# Exploring a minibinder interface, swap by swap

The target was a DUF6878 domain-containing protein from Rhodobacterales.

Target sequence: MTDLQINFAETMAKWQAERDAANKAARNELLPQLRGLGITEVVAEYEGYGDSGNIEDVTVQPAGIALPDDLVTKVGDFAWSVAYHQHPGFENNEGGYGTLTWDVSADSIALDHADRYVECSHSFDEGL

Starting minibinder: QSYFRFPFLEGAKEYSKRQLYHKAENYAKAFLKYIGLDDEDDEELLREIIDQILEQMQEALENQ

Predicted complex (target, then binder):
Amino acid sequence: MTDLQINFAETMAKWQAERDAANKAARNELLPQLRGLGITEVVAEYEGYGDSGNIEDVTVQPAGIALPDDLVTKVGDFAWSVAYHQHPGFENNEGGYGTLTWDVSADSIALDHADRYVECSHSFDEGL
Amino acid sequence: QSYFRFPFLEGAKEYSKRQLYHKAENYAKAFLKYIGLDDEDDEELLREIIDQILEQMQEALENQ
Repeated sequence: MTDLQINFAETMAKWQAERDAANKAARNELLPQLRGLGITEVVAEYEGYGDSGNIEDVTVQPAGIALPDDLVTKVGDFAWSVAYHQHPGFENNEGGYGTLTWDVSADSIALDHADRYVECSHSFDEGL
Repeated sequence: QSYFRFPFLEGAKEYSKRQLYHKAENYAKAFLKYIGLDDEDDEELLREIIDQILEQMQEALENQ
């Protein structure tokens, strides 16, 4: 603890509540827009590395529906925020990647996420 | 359960000790960024936060 008497548990709870609220607000804003376009599914692919990250691809079902550019950006930002909330800090070091699948019809989100990290393999040899 | 929340532990998931440490390290770094601190500037603080997070993760897993 620092001399500022940071309440570790309280500050983390606030942090998580703020992120949860922001994600819920974005979801509530985006869902009607996606449904209004006739979209039934959104798939967003992401990767983070070196303290940074990006949504690499956003695709929708049915195929051929064009998303306005600002909506693509907002969906990508939302997908990143959901992945980050689920796996905070995954972009550090070797990073991570994954796929967010949003069933827009059912309003159900699934996340397939992978962390990357280094492991060491050790051996011992004698009598050489 | 009401003191810390670890979204990556929710559900029927199994993590090795190495994977749990990796999650705790990432969580700690994200938290330091949230409060405006740089983990590269205070390695001892980072380690203390990681250890506290690991303890809380273990308690959360035991209470599931």

All structures here were computed rather than measured, and every verdict on binding is a prediction from a modelled interface.

## Mutant 1

The binder received isoleucine in place of His22 and alanine in place of Lys33, both in its first helix, and aspartate in place of Glu48 in its second. The calculation disfavored this mutant, so the starting design remained the baseline. Ile22 still met target Tyr117 but lost target Asp115, while alanine could not continue Lys33's salt bridge to target Glu91. Either loss may have mattered. Position 48 had hardly been involved.

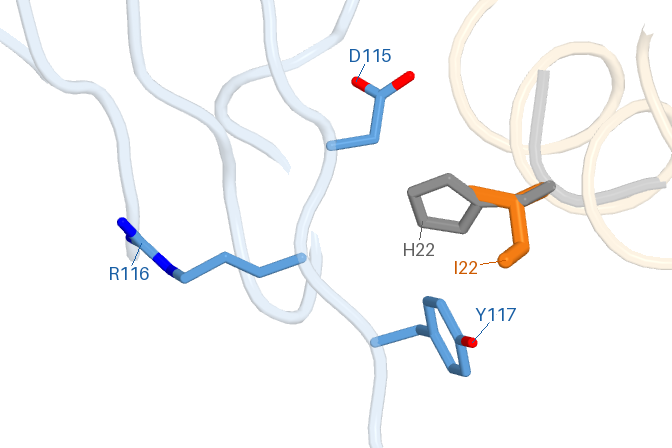
Isoleucine in place of His22 near target Asp115, Arg116 and Tyr117, with the old side chain gray, the new one orange and target residues blue. The close-ups each come from a single predicted structure, whose polar contacts are dashed; the text counts only contacts that most of the models share.

## Mutant 2

The first helix took leucine in place of Asn26, tryptophan in place of Tyr27 and phenylalanine in place of Tyr34. The modelled interaction was essentially unchanged, as was the baseline. Leu26 extended its reach from target Gly89 to Asn92 and Asn93. However, Trp27 gave up target Trp15 and a hydrogen bond to Gln16, and Phe34 lacked the hydroxyl that had bonded to target Glu18. Gains and losses perhaps cancelled.

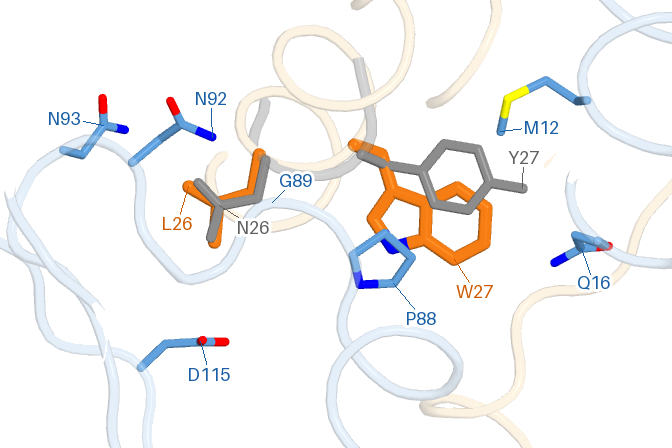
Leucine in place of Asn26 and tryptophan in place of Tyr27, with target Met12, Gln16, Pro88, Gly89, Asn92 and Asn93.

## Mutant 3

Serine went in place of Arg5 in the N-terminal loop, glutamate in place of Tyr27 in the first helix, and lysine in place of Gln52 in the second. The modelled interface improved, and this mutant became the baseline. Ser5 formed a backbone hydrogen bond to target Gln16, which arginine had only brushed. Glu27 stayed against target Trp15 and Pro88 and added a backbone-to-backbone bond with Pro88. Lys52, like glutamine, lay on target Phe8. The new bonds may have outweighed one lost between binder Phe8 and target Gln86.

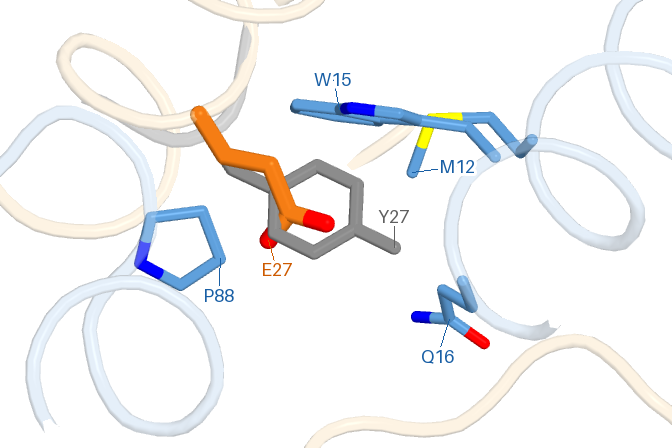
Glutamate in place of Tyr27, with target Met12, Trp15, Gln16 and Pro88.

## Mutant 4

This mutant had glutamine in place of Arg18 and threonine in place of Glu27 in the first helix, with arginine in place of Ile53 in the second. It was far inferior by the score and was dropped. Gln18 lost arginine's contact with target Tyr117 and its bond to the target's Val118 backbone. Thr27 kept the backbone bond to target Pro88 but no longer nestled against it. Arg53 left target Phe8 for Met12, plausibly sacrificing a good hydrophobic pairing.

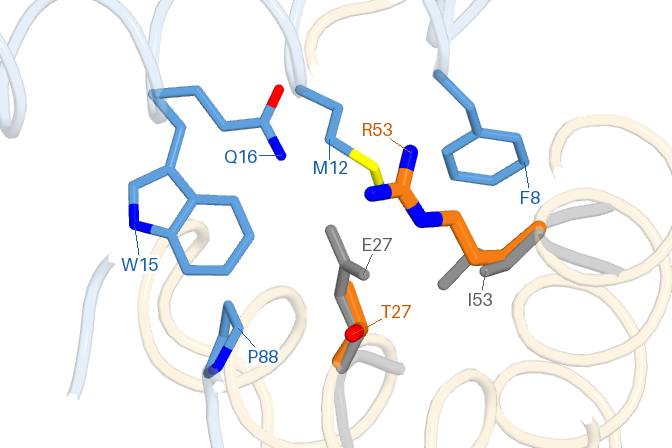
Threonine in place of Glu27 and arginine in place of Ile53, with target Phe8, Met12, Trp15 and Pro88.

## Mutant 5

The N-terminal loop received leucine in place of Ser2 and proline in place of Tyr3, and the first helix glutamate in place of Gln19. The calculation favored the combination, making it the new baseline. Tyrosine had merely grazed target Ala13, whereas Pro3 settled against both Ala9 and Ala13. Proline's compact, rigid ring may suit that shallow helical surface. Binder Ser5 gained a further hydrogen bond to target Gln16. Glu19 lost glutamine's bond to target Tyr117 but stayed against it, and position 2 remained unengaged.

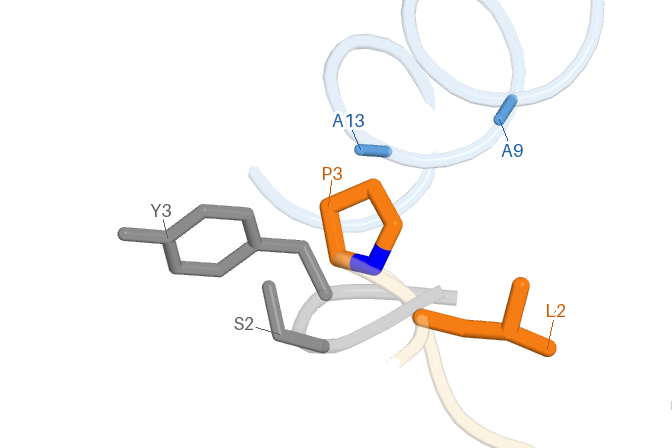
Proline in place of Tyr3 and leucine in place of Ser2, with target Ala9 and Ala13.

## Mutant 6

With leucine in place of Pro3, aspartate in place of Glu27 and valine in place of Ala30, the modelled interaction became much weaker, and mutant 5 stayed the baseline. There, Glu27 reached target Met12, Trp15 and Pro88. Aspartate, equally charged but a carbon shorter, scarcely met Pro88 and lost the backbone bond, suggesting that reach mattered. Leu3 let go of target Ala13. Val30, in the first helix, added target Tyr84 and Pro88 to alanine's contact with Trp15, without rescuing the mutant.

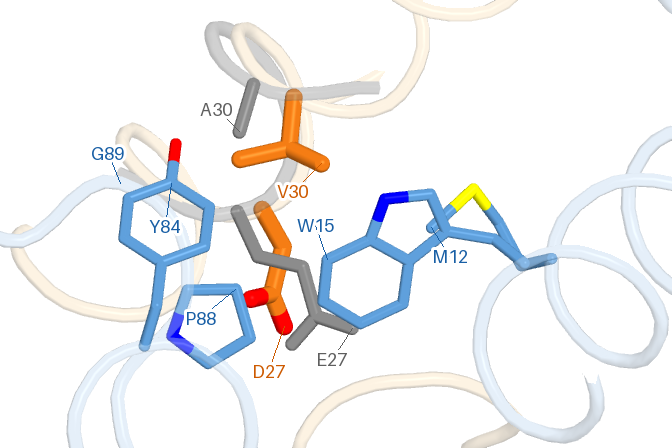
Valine in place of Ala30 and aspartate in place of Glu27, with target Met12, Trp15, Tyr84 and Pro88.

## Mutant 7

The swaps were proline in place of Phe4 in the N-terminal loop, phenylalanine in place of Tyr34 and arginine in place of Lys52. The modelled interface deteriorated, and the baseline stood. Pro4 covered target Ala9 and Met12 but not Ala13. Phe34 retained only target Trp15, losing Thr11 and Glu18. Arg52 added target Gln5, so the losses at the other positions seemed likelier causes.

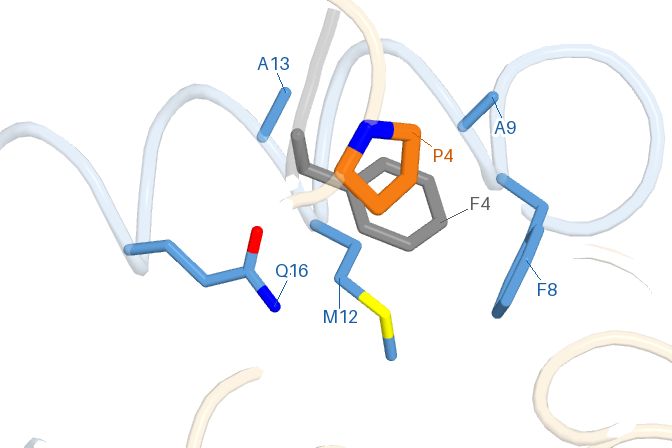
Proline in place of Phe4, with target Phe8, Ala9, Met12, Ala13 and Gln16.

## Mutant 8

Isoleucine in place of Ala30, tyrosine in place of Phe31 and glutamine in place of Glu48 were strongly disfavored by the calculation and set aside. Phe31, in the first helix, had sat among target Leu4, Phe8, Thr11, Met12 and Trp15, a largely hydrophobic site. Tyr31 bonded to the target's Leu4 backbone but lost Trp15. Ile30 spread onto target Met12 and its surroundings, while binder Glu27 lost Met12 and Trp15, so the added bulk may have displaced a neighbor. Position 48 stayed peripheral.

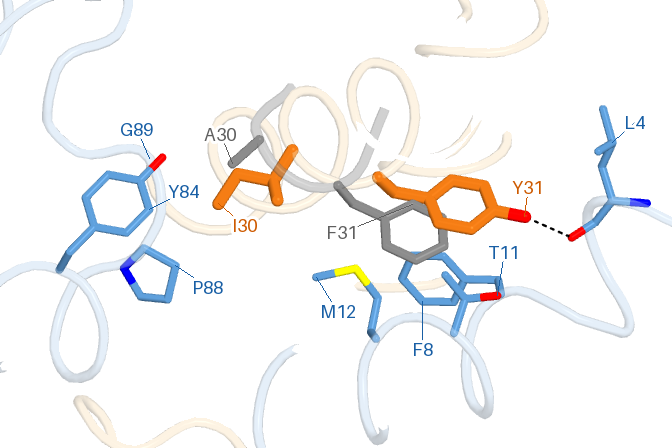
Tyrosine in place of Phe31 and isoleucine in place of Ala30, with target Leu4, Phe8, Thr11, Met12, Tyr84 and Pro88.

## Mutant 9

This mutant carried alanine in place of Phe31, tryptophan in place of Tyr34 and alanine in place of Lys52. By the score it fell far below the baseline, which was kept. No reliable binding arrangement emerged, so new contacts could not be read. Removing the ring at position 31 probably hollowed out the hydrophobic core of the interface, though the other swaps could have contributed.

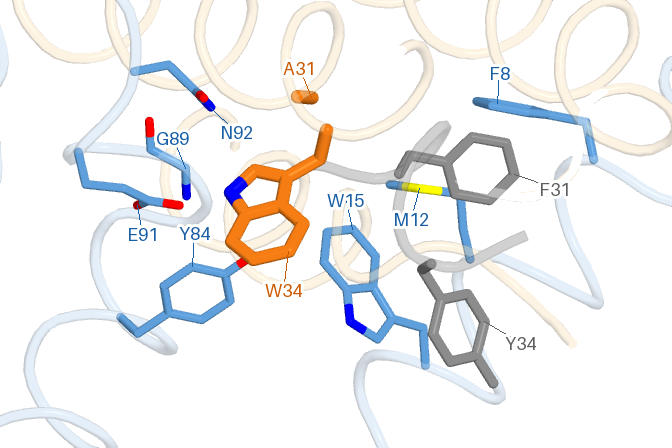
Tryptophan in place of Tyr34 and alanine in place of Phe31, laid onto the baseline's pose with target Phe8, Met12, Trp15 and Tyr84.

## Mutant 10

Methionine went in place of Pro3, methionine in place of Glu19, and tyrosine in place of Ile35 in the first helix. The modelled interface deteriorated sharply, and the swaps were discarded. Met3 lost target Ala13, as leucine had, while Met19 kept target Tyr117. Where isoleucine had been marginal, Tyr35 engaged target Thr11 and Trp15, bonding to the former's backbone. Binder Glu27 lost target Trp15, hinting that the existing fit was disturbed.

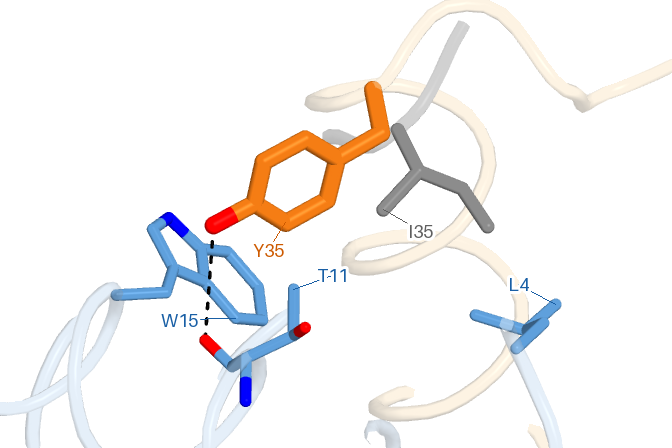
Tyrosine in place of Ile35, with target Leu4, Thr11 and Trp15.

## Mutant 11

The first helix received glutamine in place of Glu19, arginine in place of Glu25 and phenylalanine in place of Tyr34. The result was inferior by the score, leaving the baseline intact. Gln19 still met target Tyr117, and position 25 still only skimmed target Asn93. Phe34 kept tyrosine's neighbors but lost the hydrogen bond to target Glu18. That may have cost something, although mutant 2 had absorbed the same loss in different company.

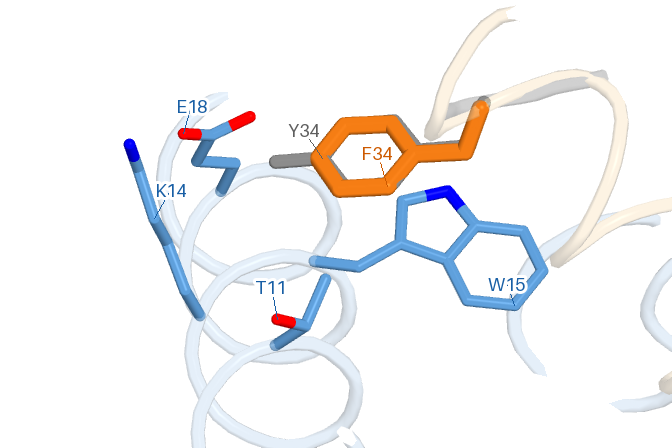
Phenylalanine in place of Tyr34, with target Thr11, Lys14, Trp15 and Glu18.

## Mutant 12

Proline in place of Ser5, arginine in place of Glu25 and tyrosine in place of Glu27 greatly weakened the modelled interaction and were not kept. Proline, lacking both a hydroxyl and a backbone NH, lost serine's bonds to target Gln16, and binder Phe4 slipped off target Ala9 and Met12. Tyr27 bonded to target Gln16 instead of the Pro88 backbone. A new salt bridge from Arg25 to target Glu94 evidently did not compensate.

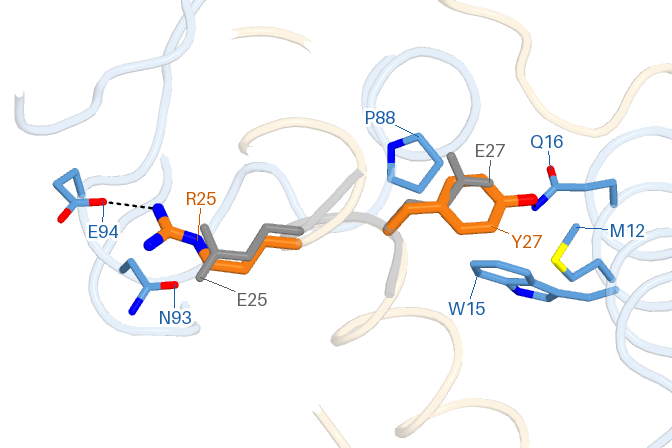
Tyrosine in place of Glu27 and arginine in place of Glu25, with target Trp15, Gln16, Pro88, Asn93 and Glu94.

## Mutant 13

The N-terminal loop took tyrosine in place of Phe4 and valine in place of Phe8, alongside aspartate in place of Glu19. The calculation disfavored them, and the baseline held. Tyr4 preserved the contacts with target Ala9, Met12 and Ala13, and Val8 gained a backbone bond to target Gln86. Asp19 hydrogen-bonded to target Tyr117 instead of lying against it, and binder His22 lost its bond to the target's Arg116 backbone. These mixed changes offered no clear explanation.

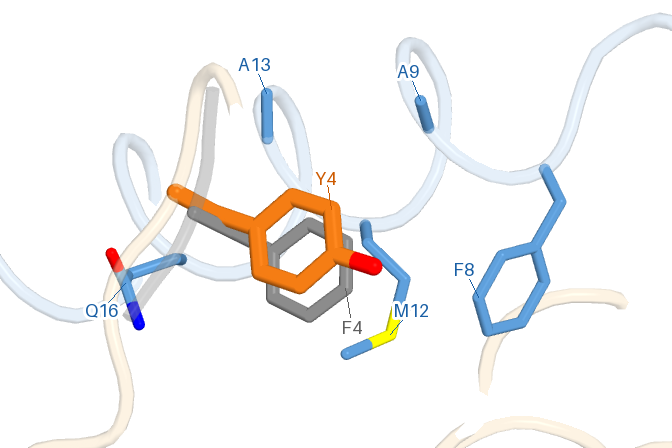
Tyrosine in place of Phe4, with target Phe8, Ala9, Met12, Ala13 and Gln16.

## Mutant 14

The first helix carried phenylalanine in place of Lys23, lysine in place of Glu25 and tyrosine in place of Glu27. This mutant was markedly inferior by the score and went no further. Lys23 had made a hydrogen bond to target His87 and a salt bridge to Asp115, neither of which a nonpolar ring could supply. Tyr27 again lacked the backbone bond to target Pro88, while Lys25 stayed marginal. The lost polar links probably accounted for much of the decline.

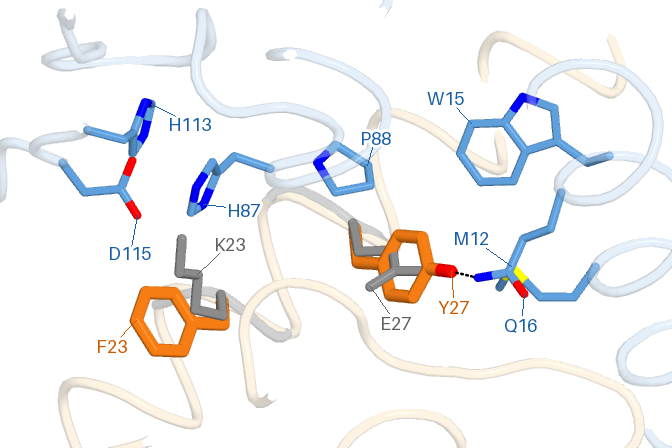
Tyrosine in place of Glu27 and phenylalanine in place of Lys23, with target Trp15, Gln16, His87, Pro88 and Asp115.

## Mutant 15

With methionine in place of Phe4, tyrosine in place of Lys33 and leucine in place of Tyr34, the modelled interaction weakened greatly, and the baseline was retained. Met4 reproduced phenylalanine's contacts, and position 33 had little to lose in this baseline. Leu34 kept target Trp15 but lost Thr11 and Glu18, making this shorter side chain without a hydroxyl the leading suspect.

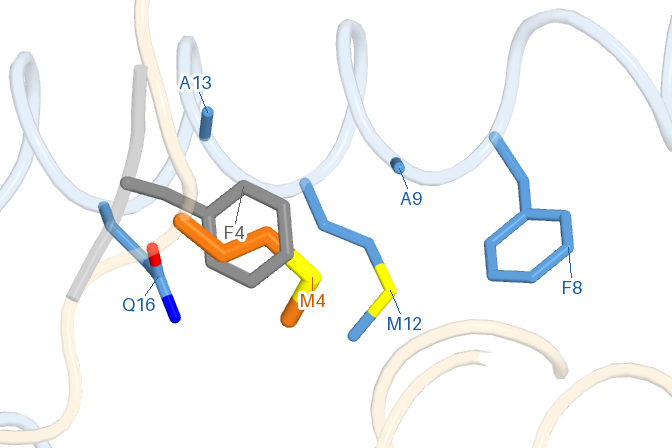
Methionine in place of Phe4, with target Phe8, Ala9, Met12, Ala13 and Gln16.

## Mutant 16

Aspartate went in place of Pro7 in the N-terminal loop, glutamine in place of Ala30 and leucine in place of Glu48. The modelled interface deteriorated, so none was adopted. Pro7 had rested against target His85 and Gln86, with a backbone bond to the latter; aspartate only brushed them. Gln30 bonded to target Tyr84 and Asn92, but binder Glu27 lost its backbone bond to target Pro88, possibly another sign of crowding. Leu48 found no partner.

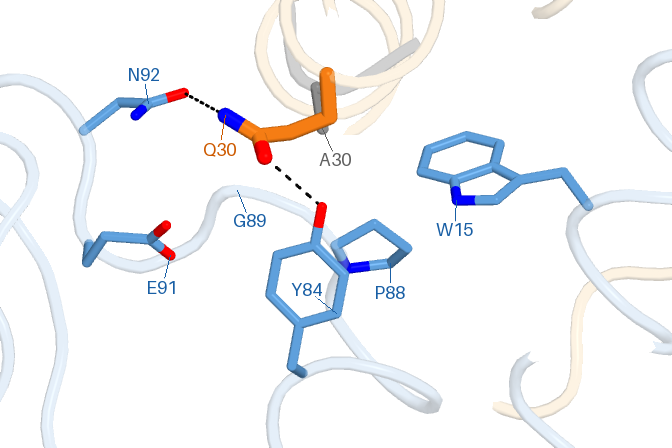
Glutamine in place of Ala30, with target Trp15, Tyr84, Pro88, Gly89 and Asn92.

## Mutant 17

The calculation heavily disfavored a mutant with asparagine in place of Pro7, leucine in place of Arg18 and proline in place of Lys23, and the baseline stayed. The binder shifted on the target. Asn7 and Leu18 held no lasting contacts, and Pro23 touched target Asp115 without lysine's salt bridge or its bond to target His87. Proline may also have distorted the first helix.

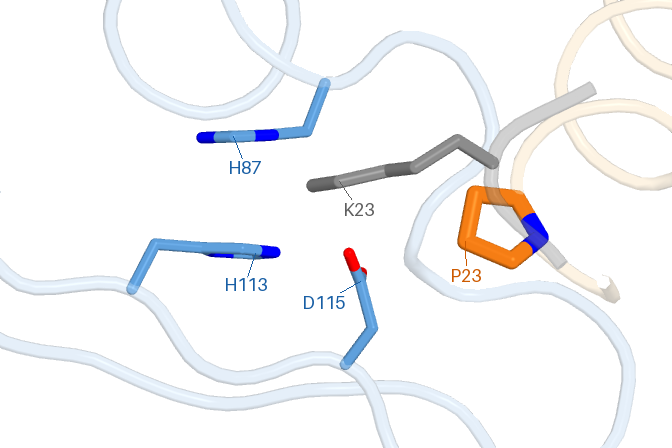
Proline in place of Lys23, with target His87, His113 and Asp115.

## Mutant 18

The swaps were arginine in place of Ser5, arginine in place of Glu25 and glutamine in place of Lys52. The modelled interaction grew weaker, and the baseline was unchanged. Arg5 kept the backbone bond to target Gln16 but not serine's additional bond. Gln52 still met target Phe8, and Arg25 remained peripheral. Binder His22 lost target Asp115 and Arg116. Reverting positions 5 and 52 together could not show whether either mattered alone.

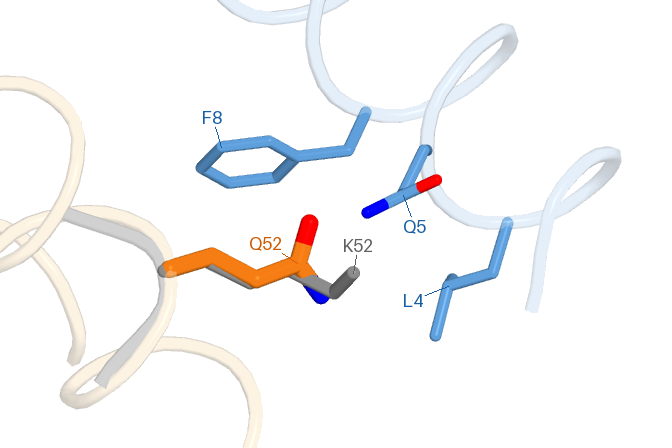
Glutamine in place of Lys52, with target Leu4, Gln5 and Phe8.

## Mutant 19

Glutamine in place of Pro7, arginine in place of Lys33 and glutamate in place of Lys52 gave a mutant far inferior by the score, which was not adopted. Arg33 formed a salt bridge with target Glu91. However, Gln7 only grazed target Gln86, and binder Pro3 and Phe4 lost target Ala9, suggesting a loosened loop. Glu52 left target Phe8, perhaps because a carboxylate suits an aromatic face less well than lysine does.

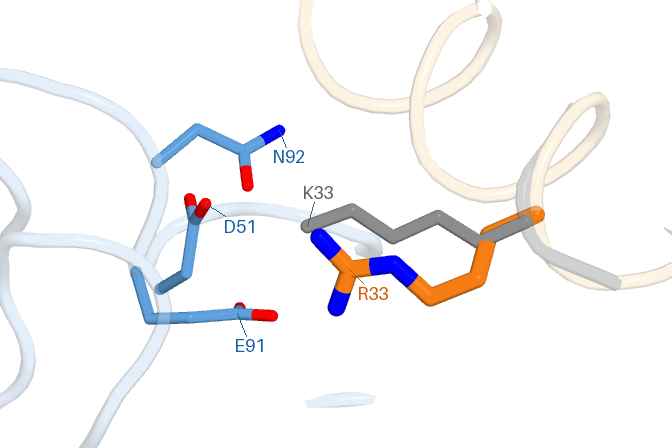
Arginine in place of Lys33, with target Asp51, Glu91 and Asn92.

## What the predictions favor

Mutant 5 was the best design overall, far superior to the start by the score and with a confidently predicted interface. It carried Leu2, Pro3, Ser5, Glu19, Glu27 and Lys52.

Final sequence: QLPFSFPFLEGAKEYSKRELYHKAENEAKAFLKYIGLDDEDDEELLREIIDKILEQMQEALENQ

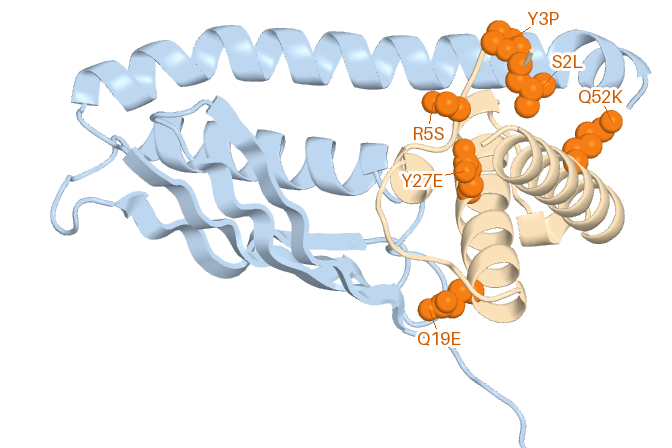
The whole final complex, with the target pale blue, the binder pale orange and side chains that differ from the start as orange spheres.

Because swaps always came in groups, preferences at single positions remained inferences. The predictions favored hydrophobic cover for the target's N-terminal helix: binder Phe31 at the center, Leu45, Ile49, Lys52 and Ile53 around target Leu4 and Phe8, and Tyr34 lying on target Trp15 while bonding to Glu18. In the binder's loop, they favored compact Pro3 and aromatic Phe4 over target Ala9 and Ala13, Ser5 bonding to target Gln16, and Pro7 against target His85 and Gln86.

Along the first helix, they favored polar side chains with enough reach: Arg18 for the target's Val118 backbone, Glu19 and His22 against target Tyr117, positively charged Lys23 for target Asp115 and His87, and Glu27 beside target Trp15 and Pro88.

They argued against enlarging binder Ala30 or Ile35, shortening Glu27, replacing Phe31 or Pro7, and removing Lys23's charge. New contacts at the margins, even salt bridges, did not make up for disturbing these central positions in the models.